Biochemist: The target is the ribosomal silencing factor RsfS from Chlorobiaceae.

Target sequence: MPAKKKETAAAPKKAPAEKAAPKKAAPVKVAAKRAPAKKAAVREVDVAELLARRAAELTLEKKCEEVRILDVRALTTMTDFFVIVTADSDRKARAAADHVLEALREDGERPLNIEGMETMRWILLDYVDVVVHIFMPEDRRFYDLESLWSDAAVTTVS

Starting binder sequence: MMEEFLEEYEEIMEEEGNGNGRRFRRLRRFWRRLRRSFSYEELVENLPDDILELYYEALPIPRRR

Backbone model:
């Protein structure tokens, strides 16, 4: 039961935070030296960004539309990316959510929280560093998270 | 265990520097550790109201209906 949720009436995030230097988290076991700027490559890829792109692609495989990744790493401390997609039927929304859950579990990722699976109008899959939102079209317009996070860099995945 | 997290939160918030990335990174680490340490229900039931409000501002939750 969410206790005293004082609805923040569409208030924008209050943390147009300073841009934090992105932490490069690569799963590569490279013998790191004293950080010469020339050893670039895999280390510049954020693991959370890879997860966000993976989740976005999985929803595309189930025909979700308007698949967008919002980079909120500089805007909030709670998560790194939102993946926001549209599924135009409850059947498609369920198929997309199940596909993401199954594929990511095979990759060793389990969500810490799942909401909205009962109605299929707005499904939230919280993977901590990435939060996936699967919306019916009308609900996406109504909640309008993209305006709430309008300072985020947006990537459209197709 | 929650008490240790709440003490840490207070220490981070007492830090007055301009937070040019450092306070932000401490808060990010704090939230990731907290969110990985408790179930969602435990967070909702045990976080102080003002802290929980920050959580909901960043992670809006579908209503049950």
């Amino acid at each position: 039961m969410p206790a005293k949720k004082k609805e923040t009436a569409a208030a924008p995030k209050k943390a147009p935070a300073e841009k934090a230097a992105p932490k490069k988290a690569a799963p590569v076991k490279v013998a790191a030296k004293r950080a010469p700027a020339k050893k670039a490559a895999v280390r510049e890829v954020d693991v959370a960004e890879l997860l966000a792109r993976r989740a976005a692609e999985l929803t595309l495989e189930k025909k979700c539309e308007e698949v967008r990744i919002l980079d909120v790493r500089a805007l909030t401390t709670m998560t790194d990316f939102f993946v926001i997609v549209t599924a135009d039927s409850d059947r498609k929304a369920r198929a997309a959510a199940d596909h993401v859950l199954e594929a990511l579990r095979e990759d060793g990722e389990r969500p810490l929280n799942i909401e909205g699976m009962e109605t299929m109008r707005w499904i939230l899959l919280d993977y901590v560093d990435v939060v996936v939102h699967i919306f019916m079209p009308e609900d996406r317009r109504f909640y309008d998270l993209e305006s709430l996070w309008s300072d985020a860099a947006v990537t459209t995945v197709s | 265990m929650m008490e240790e997290f709440l003490e840490e939160y207070e220490e981070i918030m007492e830090e007055e520097g301009n937070g040019n990335g450092r306070r932000f990174r401490r808060l990010r680490r704090f939230w990731r550790r907290l969110r990985r340490s408790f179930s969602y229900e435990e967070l909702v039931e045990n976080l102080p109201d003002d802290i929980l409000e920050l959580y909901y501002e960043a992670l809006p939750i579908p209503r049950r209906r």

Structural biologist: Every structure and outcome here is computed, so any effect on binding is a plausible estimate rather than a measurement.

Biochemist: What does I to L at position 61 of the binder do?

Structural biologist: The modelled interface improves, and the swap is kept. In the binder's tail, I61 only grazes the target's W122 and L124, whereas L61 rests against L124, perhaps because its branching fits better. The binder repositions, with its L43 reaching the target's L112 and its Y55 hydrogen-bonding to the target's D126, though its L59 leaves the target's V131.

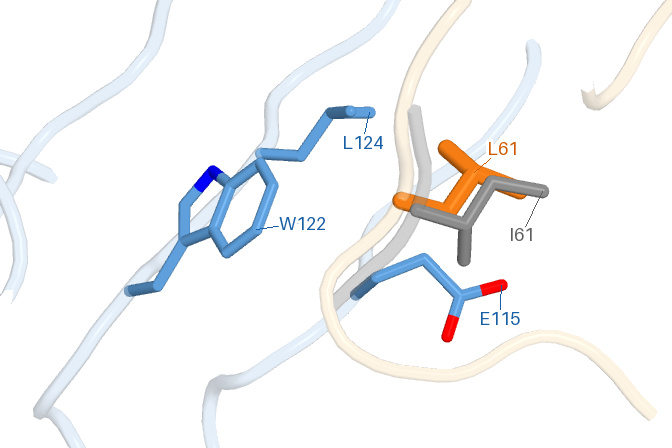
I to L at position 61 near the target's E115, W122 and L124, with the old side chain gray, the new one orange and target residues blue. Each close-up shows one of several predicted models, with close polar atoms joined by dashes; the discussion ignores those that don't recur across predictions.

Biochemist: What about R to N at position 35, L to M at 43 and P to K at 62?

Structural biologist: This mutant underperforms badly in silico, with no reliable placement on the target. R35, in helix 2, had made a salt bridge to the target's D126 and hydrogen bonds to its M78 and V128 backbone. Asparagine lacks that reach and charge, a plausible cause, but the other swaps also alter residues in contact.

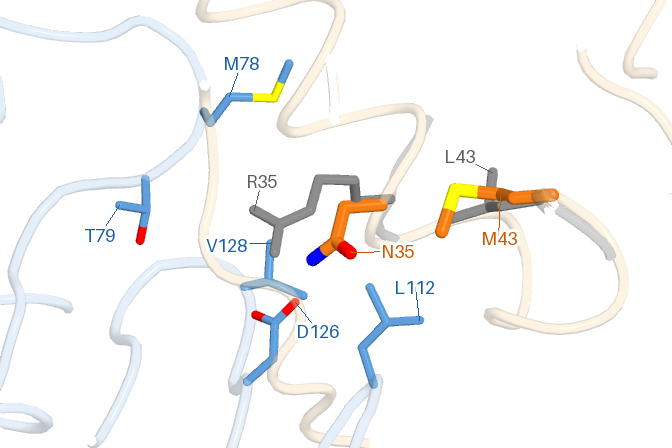
R to N at 35 and L to M at 43, overlaid on the earlier pose near the target's M78, L112, D126 and V128.

Biochemist: And R to K at position 28, F to W at 30 and L to Q at 54?

Structural biologist: It outperforms the best design so far in silico, so all three carry forward. K28, in helix 2, preserves arginine's contact with the target's T77 and salt bridge to D80, and adds a hydrogen bond to the R73 backbone. Binder positions 30 and 54 contribute little direct contact before or after, but the credit cannot be divided.

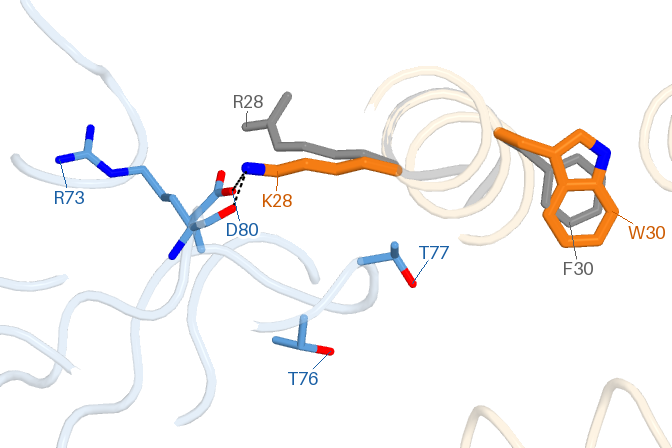
R to K at 28 and F to W at 30, with the target's R73, T76, T77 and D80.

Biochemist: How do Y to F at position 40, L to N at 43 and A to R at 58 fare?

Structural biologist: The modelled interface deteriorates sharply, and no arrangement is trustworthy. The binder's Y40 had lain against the target's L112 and N113, with binder L43 brushing L112. A58, in helix 4, had touched the target's M78, where a long, charged arginine may be hard to accommodate.

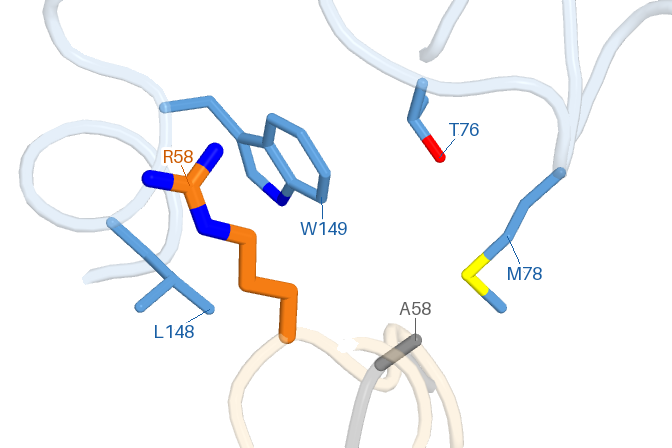
A to R at 58, with the target's T76, M78, L148 and W149.

Biochemist: What happens with only F to R at position 24?

Structural biologist: It underperforms by a wide margin in silico. F24, in helix 2, covers the target's loop from A74 to T77. Arginine hydrogen-bonds to that loop's backbone but covers less of it. The binder moves, its R36 losing a salt bridge to the target's D129 and its Y40 leaving the target's L112 and N113. A broad nonpolar ring seems more useful here than extra hydrogen bonds.

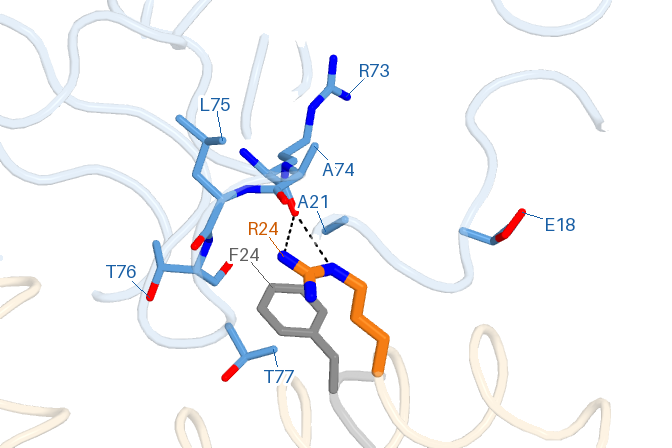
F to R at 24, beside the target's R73 through T77.

Biochemist: And P to G at position 60?

Structural biologist: The modelled interface improves, and glycine stays. Both residues only skim the target's W122 and L145, and the binder's P62 actually loses its contacts with the target's E115, W122 and L124. The contacts don't explain the gain, though a more flexible tail might.

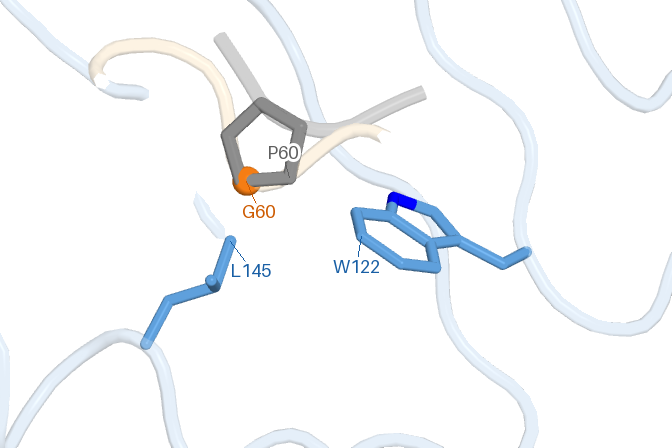
P to G at 60, with the target's W122 and L145.

Biochemist: Suppose we take R to S at position 32, Y to F at 55 and L to Y at 59.

Structural biologist: The modelled interface deteriorates greatly. Serine gives up the salt bridges from the binder's R32 to the target's D80 and D129. F55 still touches the target's M78 but has no hydroxyl for D126. Y59 keeps leucine's contacts and gains a backbone hydrogen bond with the target's H133 as the binder moves. The lost polar links probably outweigh that.

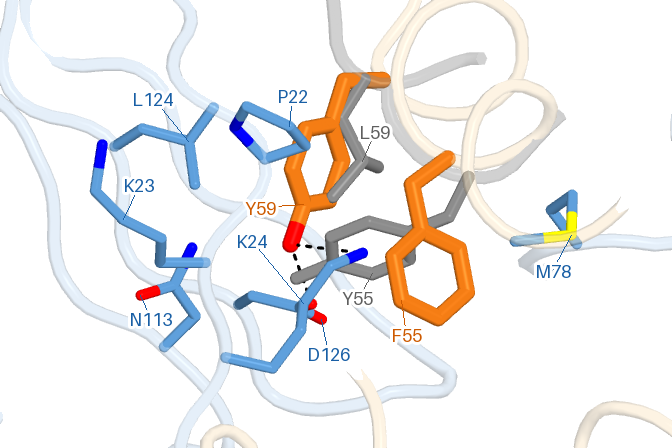
L to Y at 59 and Y to F at 55, with the old binder overlaid on the new pose near the target's M78, L124 and D126.

Biochemist: What of F to Q at position 24, L to Q at 27, Y to N at 55 and L to F at 59?

Structural biologist: In silico it underperforms severely, with no dependable docking. Polar amides replace the binder's F24, L27 and Y55, which had covered the target's loop from A74 to M78, while position 59 grows bulkier where it met the target's L124 and V131. Losing so much nonpolar surface is a likely cause.

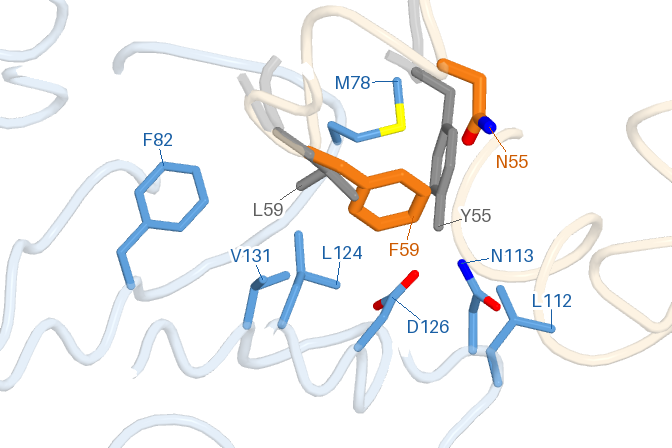
L to F at 59 and Y to N at 55, overlaid on the earlier pose near the target's M78, L124, D126 and V131.

Biochemist: And F to M at position 24, Y to F at 40, L to S at 59 and L to K at 61?

Structural biologist: A steep deterioration of the modelled interface follows, leaving the placement uncertain. Position 24 loses its ring, and position 40 loses the hydroxyl that bonded to the target's E115. Both leucines had rested on the target's L124, which serine and lysine probably suit less well. No swap can be singled out.

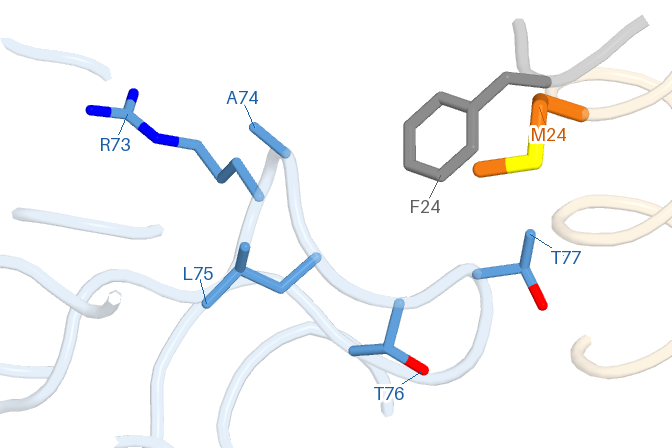
F to M at 24, beside the target's R73 through T77.

Biochemist: How about R to W at position 32, R to F at 36 and F to M at 38?

Structural biologist: This mutant heavily underperforms in silico and finds no convincing position. The binder's R32 had paired with the target's D80 and D129, and its R36 with D129, while its F38 was peripheral. Aromatic rings cannot balance those negative charges, which may explain the result.

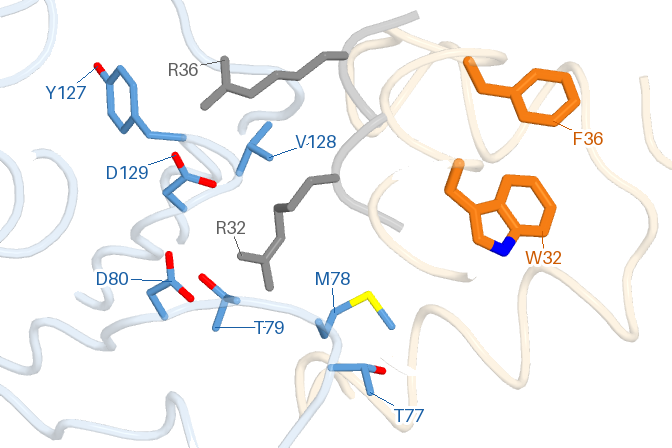
R to W at 32 and R to F at 36, overlaid on the earlier pose near the target's D80, V128 and D129.

Biochemist: What comes of F to S at position 24, W to Q at 31, R to Y at 32 and L to F at 61?

Structural biologist: The modelled interface deteriorates drastically, with no credible complex. Helix 2 loses its rings against the target's A74 to M78 loop and a charge facing D80 and D129, and the tail's contact with the target's L124 is altered too. Several losses probably add up.

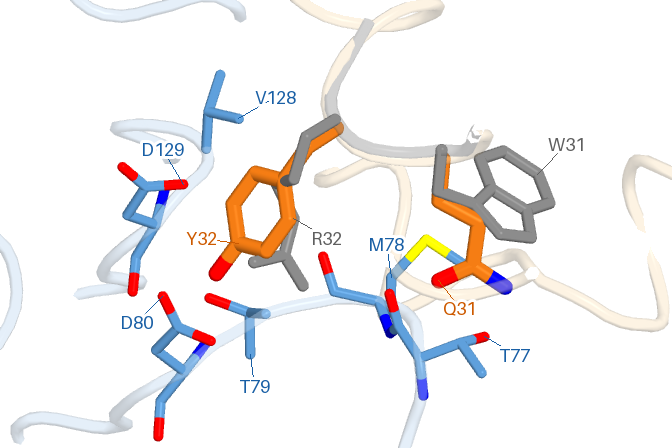
R to Y at 32 and W to Q at 31, overlaid on the earlier pose near the target's M78, D80 and D129.

Biochemist: Take M to E at position 13, N to L at 46, E to D at 53 and P to G at 62.

Structural biologist: Together they outperform the best design so far in silico, and all are retained. None has a consistent target contact before or after. However, the binder's L61 now reaches the target's W122, and its R63 hydrogen-bonds to the backbone of the target's Y143 and D144. Glycine may let the tail settle, though its effect isn't isolated.

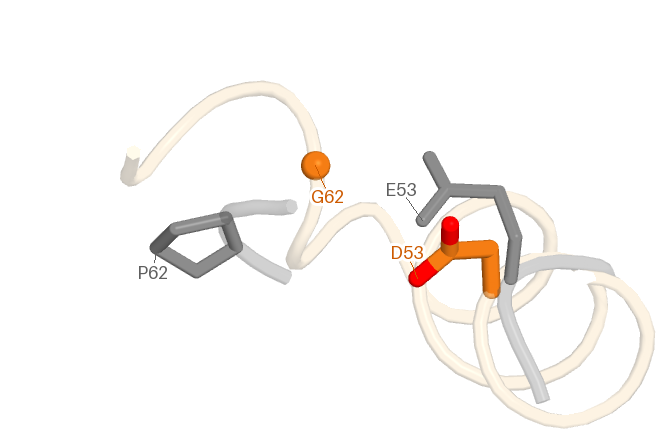
P to G at 62 and E to D at 53, with no target residue close enough to draw.

Biochemist: And W to V at position 31, R to Q at 35 and R to V at 64?

Structural biologist: The result is severe underperformance in silico, without a reliable binding mode. Valine offers the target's M78 less surface than tryptophan did, and Q35 cannot form a salt bridge with the target's D126. The tail's R64 had paired with the target's E115 and lain against W122 and Y143. Any of these losses could matter.

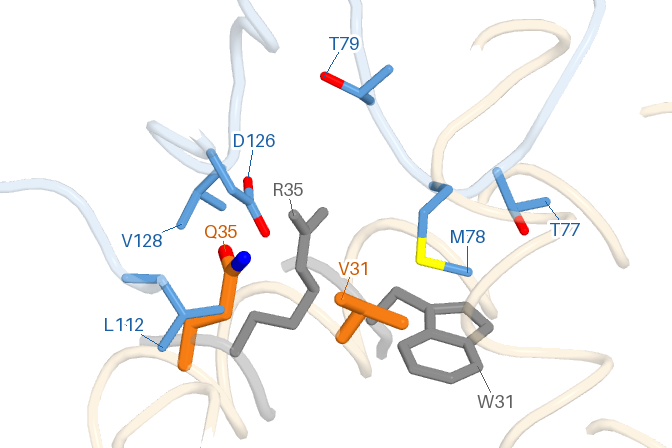
R to Q at 35 and W to V at 31, overlaid on the earlier pose near the target's M78, D126 and V128.

Biochemist: What about Y to R at position 40, L to F at 43 and R to E at 64?

Structural biologist: The modelled interface deteriorates markedly, and the binder shifts. In helix 3, R40 gains a salt bridge to the target's E115, but positions 40 and 43 both leave the target's L112. E64 loses all of arginine's contacts, possibly repelled by E115. The new salt bridge apparently cannot compensate.

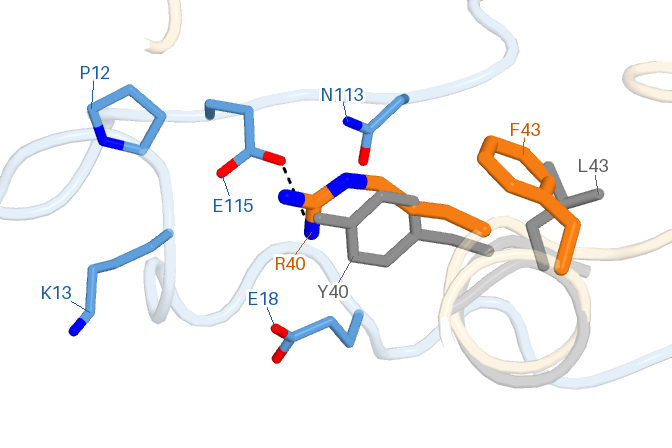
Y to R at 40 and L to F at 43, with the old binder overlaid on the new pose near the target's N113 and E115.

Biochemist: How does Y to E at position 55 do alone?

Structural biologist: It underperforms in silico, though less dramatically. Glutamate still touches the target's M78, but puts a negative charge beside D126, where tyrosine made a hydrogen bond. Repulsion is a reasonable inference. The binder's L59 also loses the target's L124 and V131.

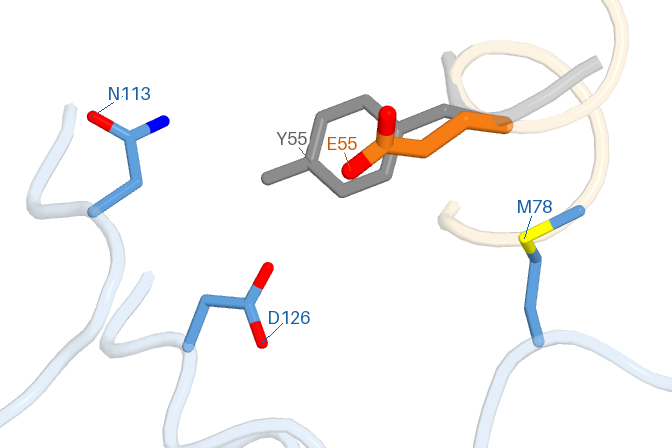
Y to E at 55, with the target's M78, N113 and D126.

Biochemist: And R to I at position 36, A to V at 58, L to E at 61 and R to W at 64?

Structural biologist: The modelled interface deteriorates substantially, with the binder displaced. V58 and W64 find additional surface, but the salt bridges from position 36 to the target's D129 and from 64 to its E115 disappear. E61 also sits near the target's acidic E115 and D126. Poorer charge matching probably outweighs the added packing.

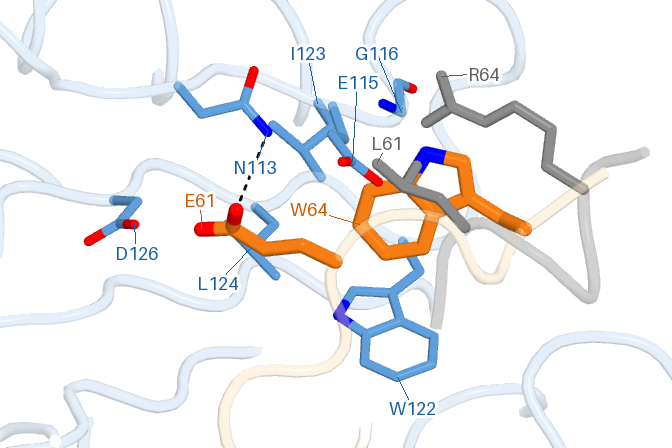
R to W at 64 and L to E at 61, with the target's E115, W122, L124 and D126.

Biochemist: What does G to S at position 19 do?

Structural biologist: The modelled interface holds about level, and the swap is not kept. This binder loop position makes no lasting target contact either way. The binder moves, its R63 gaining the target's L148 while its Y40 loses the hydrogen bond to the target's E115.

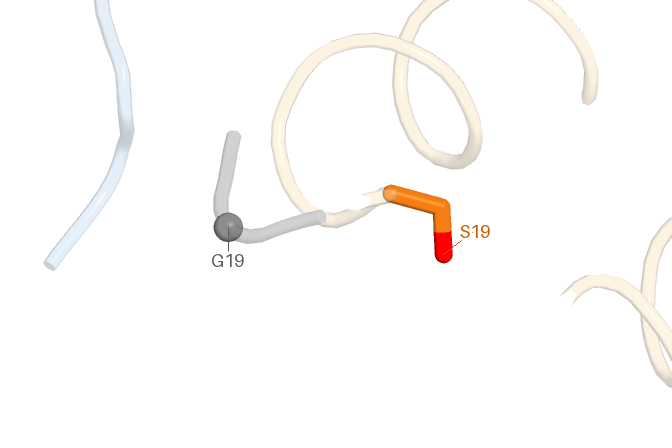
G to S at 19, with the old binder overlaid on the new pose and no target residue close enough to draw.

Biochemist: How about R to N at position 36, E to M at 57, A to Y at 58 and L to Y at 59?

Structural biologist: In silico this mutant underperforms greatly. N36 loses the salt bridge to the target's D129, and M57 makes no stable contact. Y58 trades the target's M78 for W149, while Y59 trades its L124 for M78 and F82. The larger rings may push helix 4 out of place, compounding the lost charge.

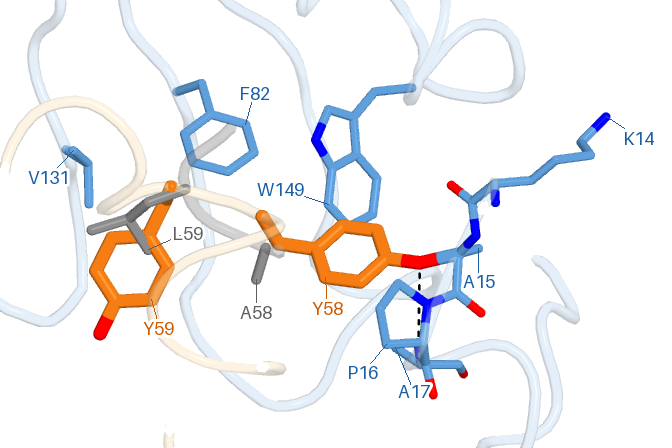
L to Y at 59 and A to Y at 58, with the old binder overlaid on the new pose near the target's F82, V131 and W149.

Biochemist: And D to E at position 49?

Structural biologist: The modelled interface is essentially unchanged, so aspartate stays. This helix 4 position keeps its charge and has no persistent target contact with either residue.

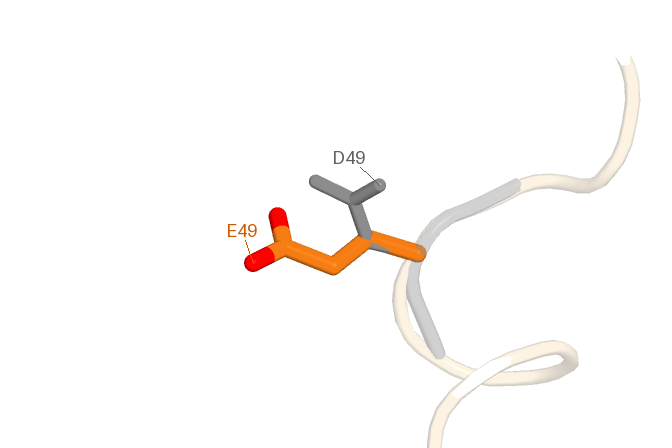
D to E at 49, with the old binder overlaid on the new pose and no target residue close enough to draw.

Biochemist: Which design comes out best overall?

Structural biologist: The one carrying E13, K28, W30, L46, D53, Q54, G60, L61 and G62. It far outperforms the start in silico, and its interface is predicted with confidence.

Its sequence is: MMEEFLEEYEEIEEEEGNGNGRRFRRLKRWWRRLRRSFSYEELVELLPDDILDQYYEALGLGRRR

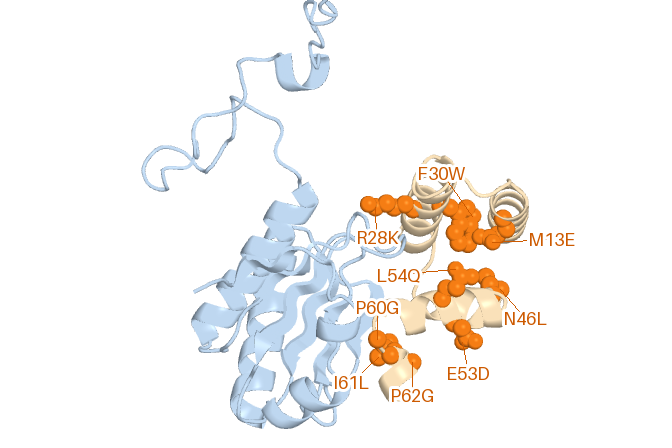
The final complex, with the target pale blue, the binder pale orange and side chains that differ from the start as orange spheres.

Biochemist: What does this target want from a binder?

Structural biologist: The predictions favor nonpolar cover combined with positive charge. The binder's F24, L27, W31 and small A58 cover the target's A74 to M78 loop, and its L43, L59 and L61 meet the target's strands around L112, W122, L124 and V131. Binder K28, R32, R35, R36 and R64 pair with the target's acidic D80, D129, D126 and E115. Tyrosines at binder positions 40 and 55 provide both packing and hydrogen bonds, and glycines at 60 and 62 appear to suit the tail, where R63 reaches the target's backbone.

The clearest changes to avoid, each tested alone, are arginine at 24 and a negative charge at 55. Combined swaps also argue, less directly, against removing the interface arginines, enlarging 58 or 59, or putting a charge at 61.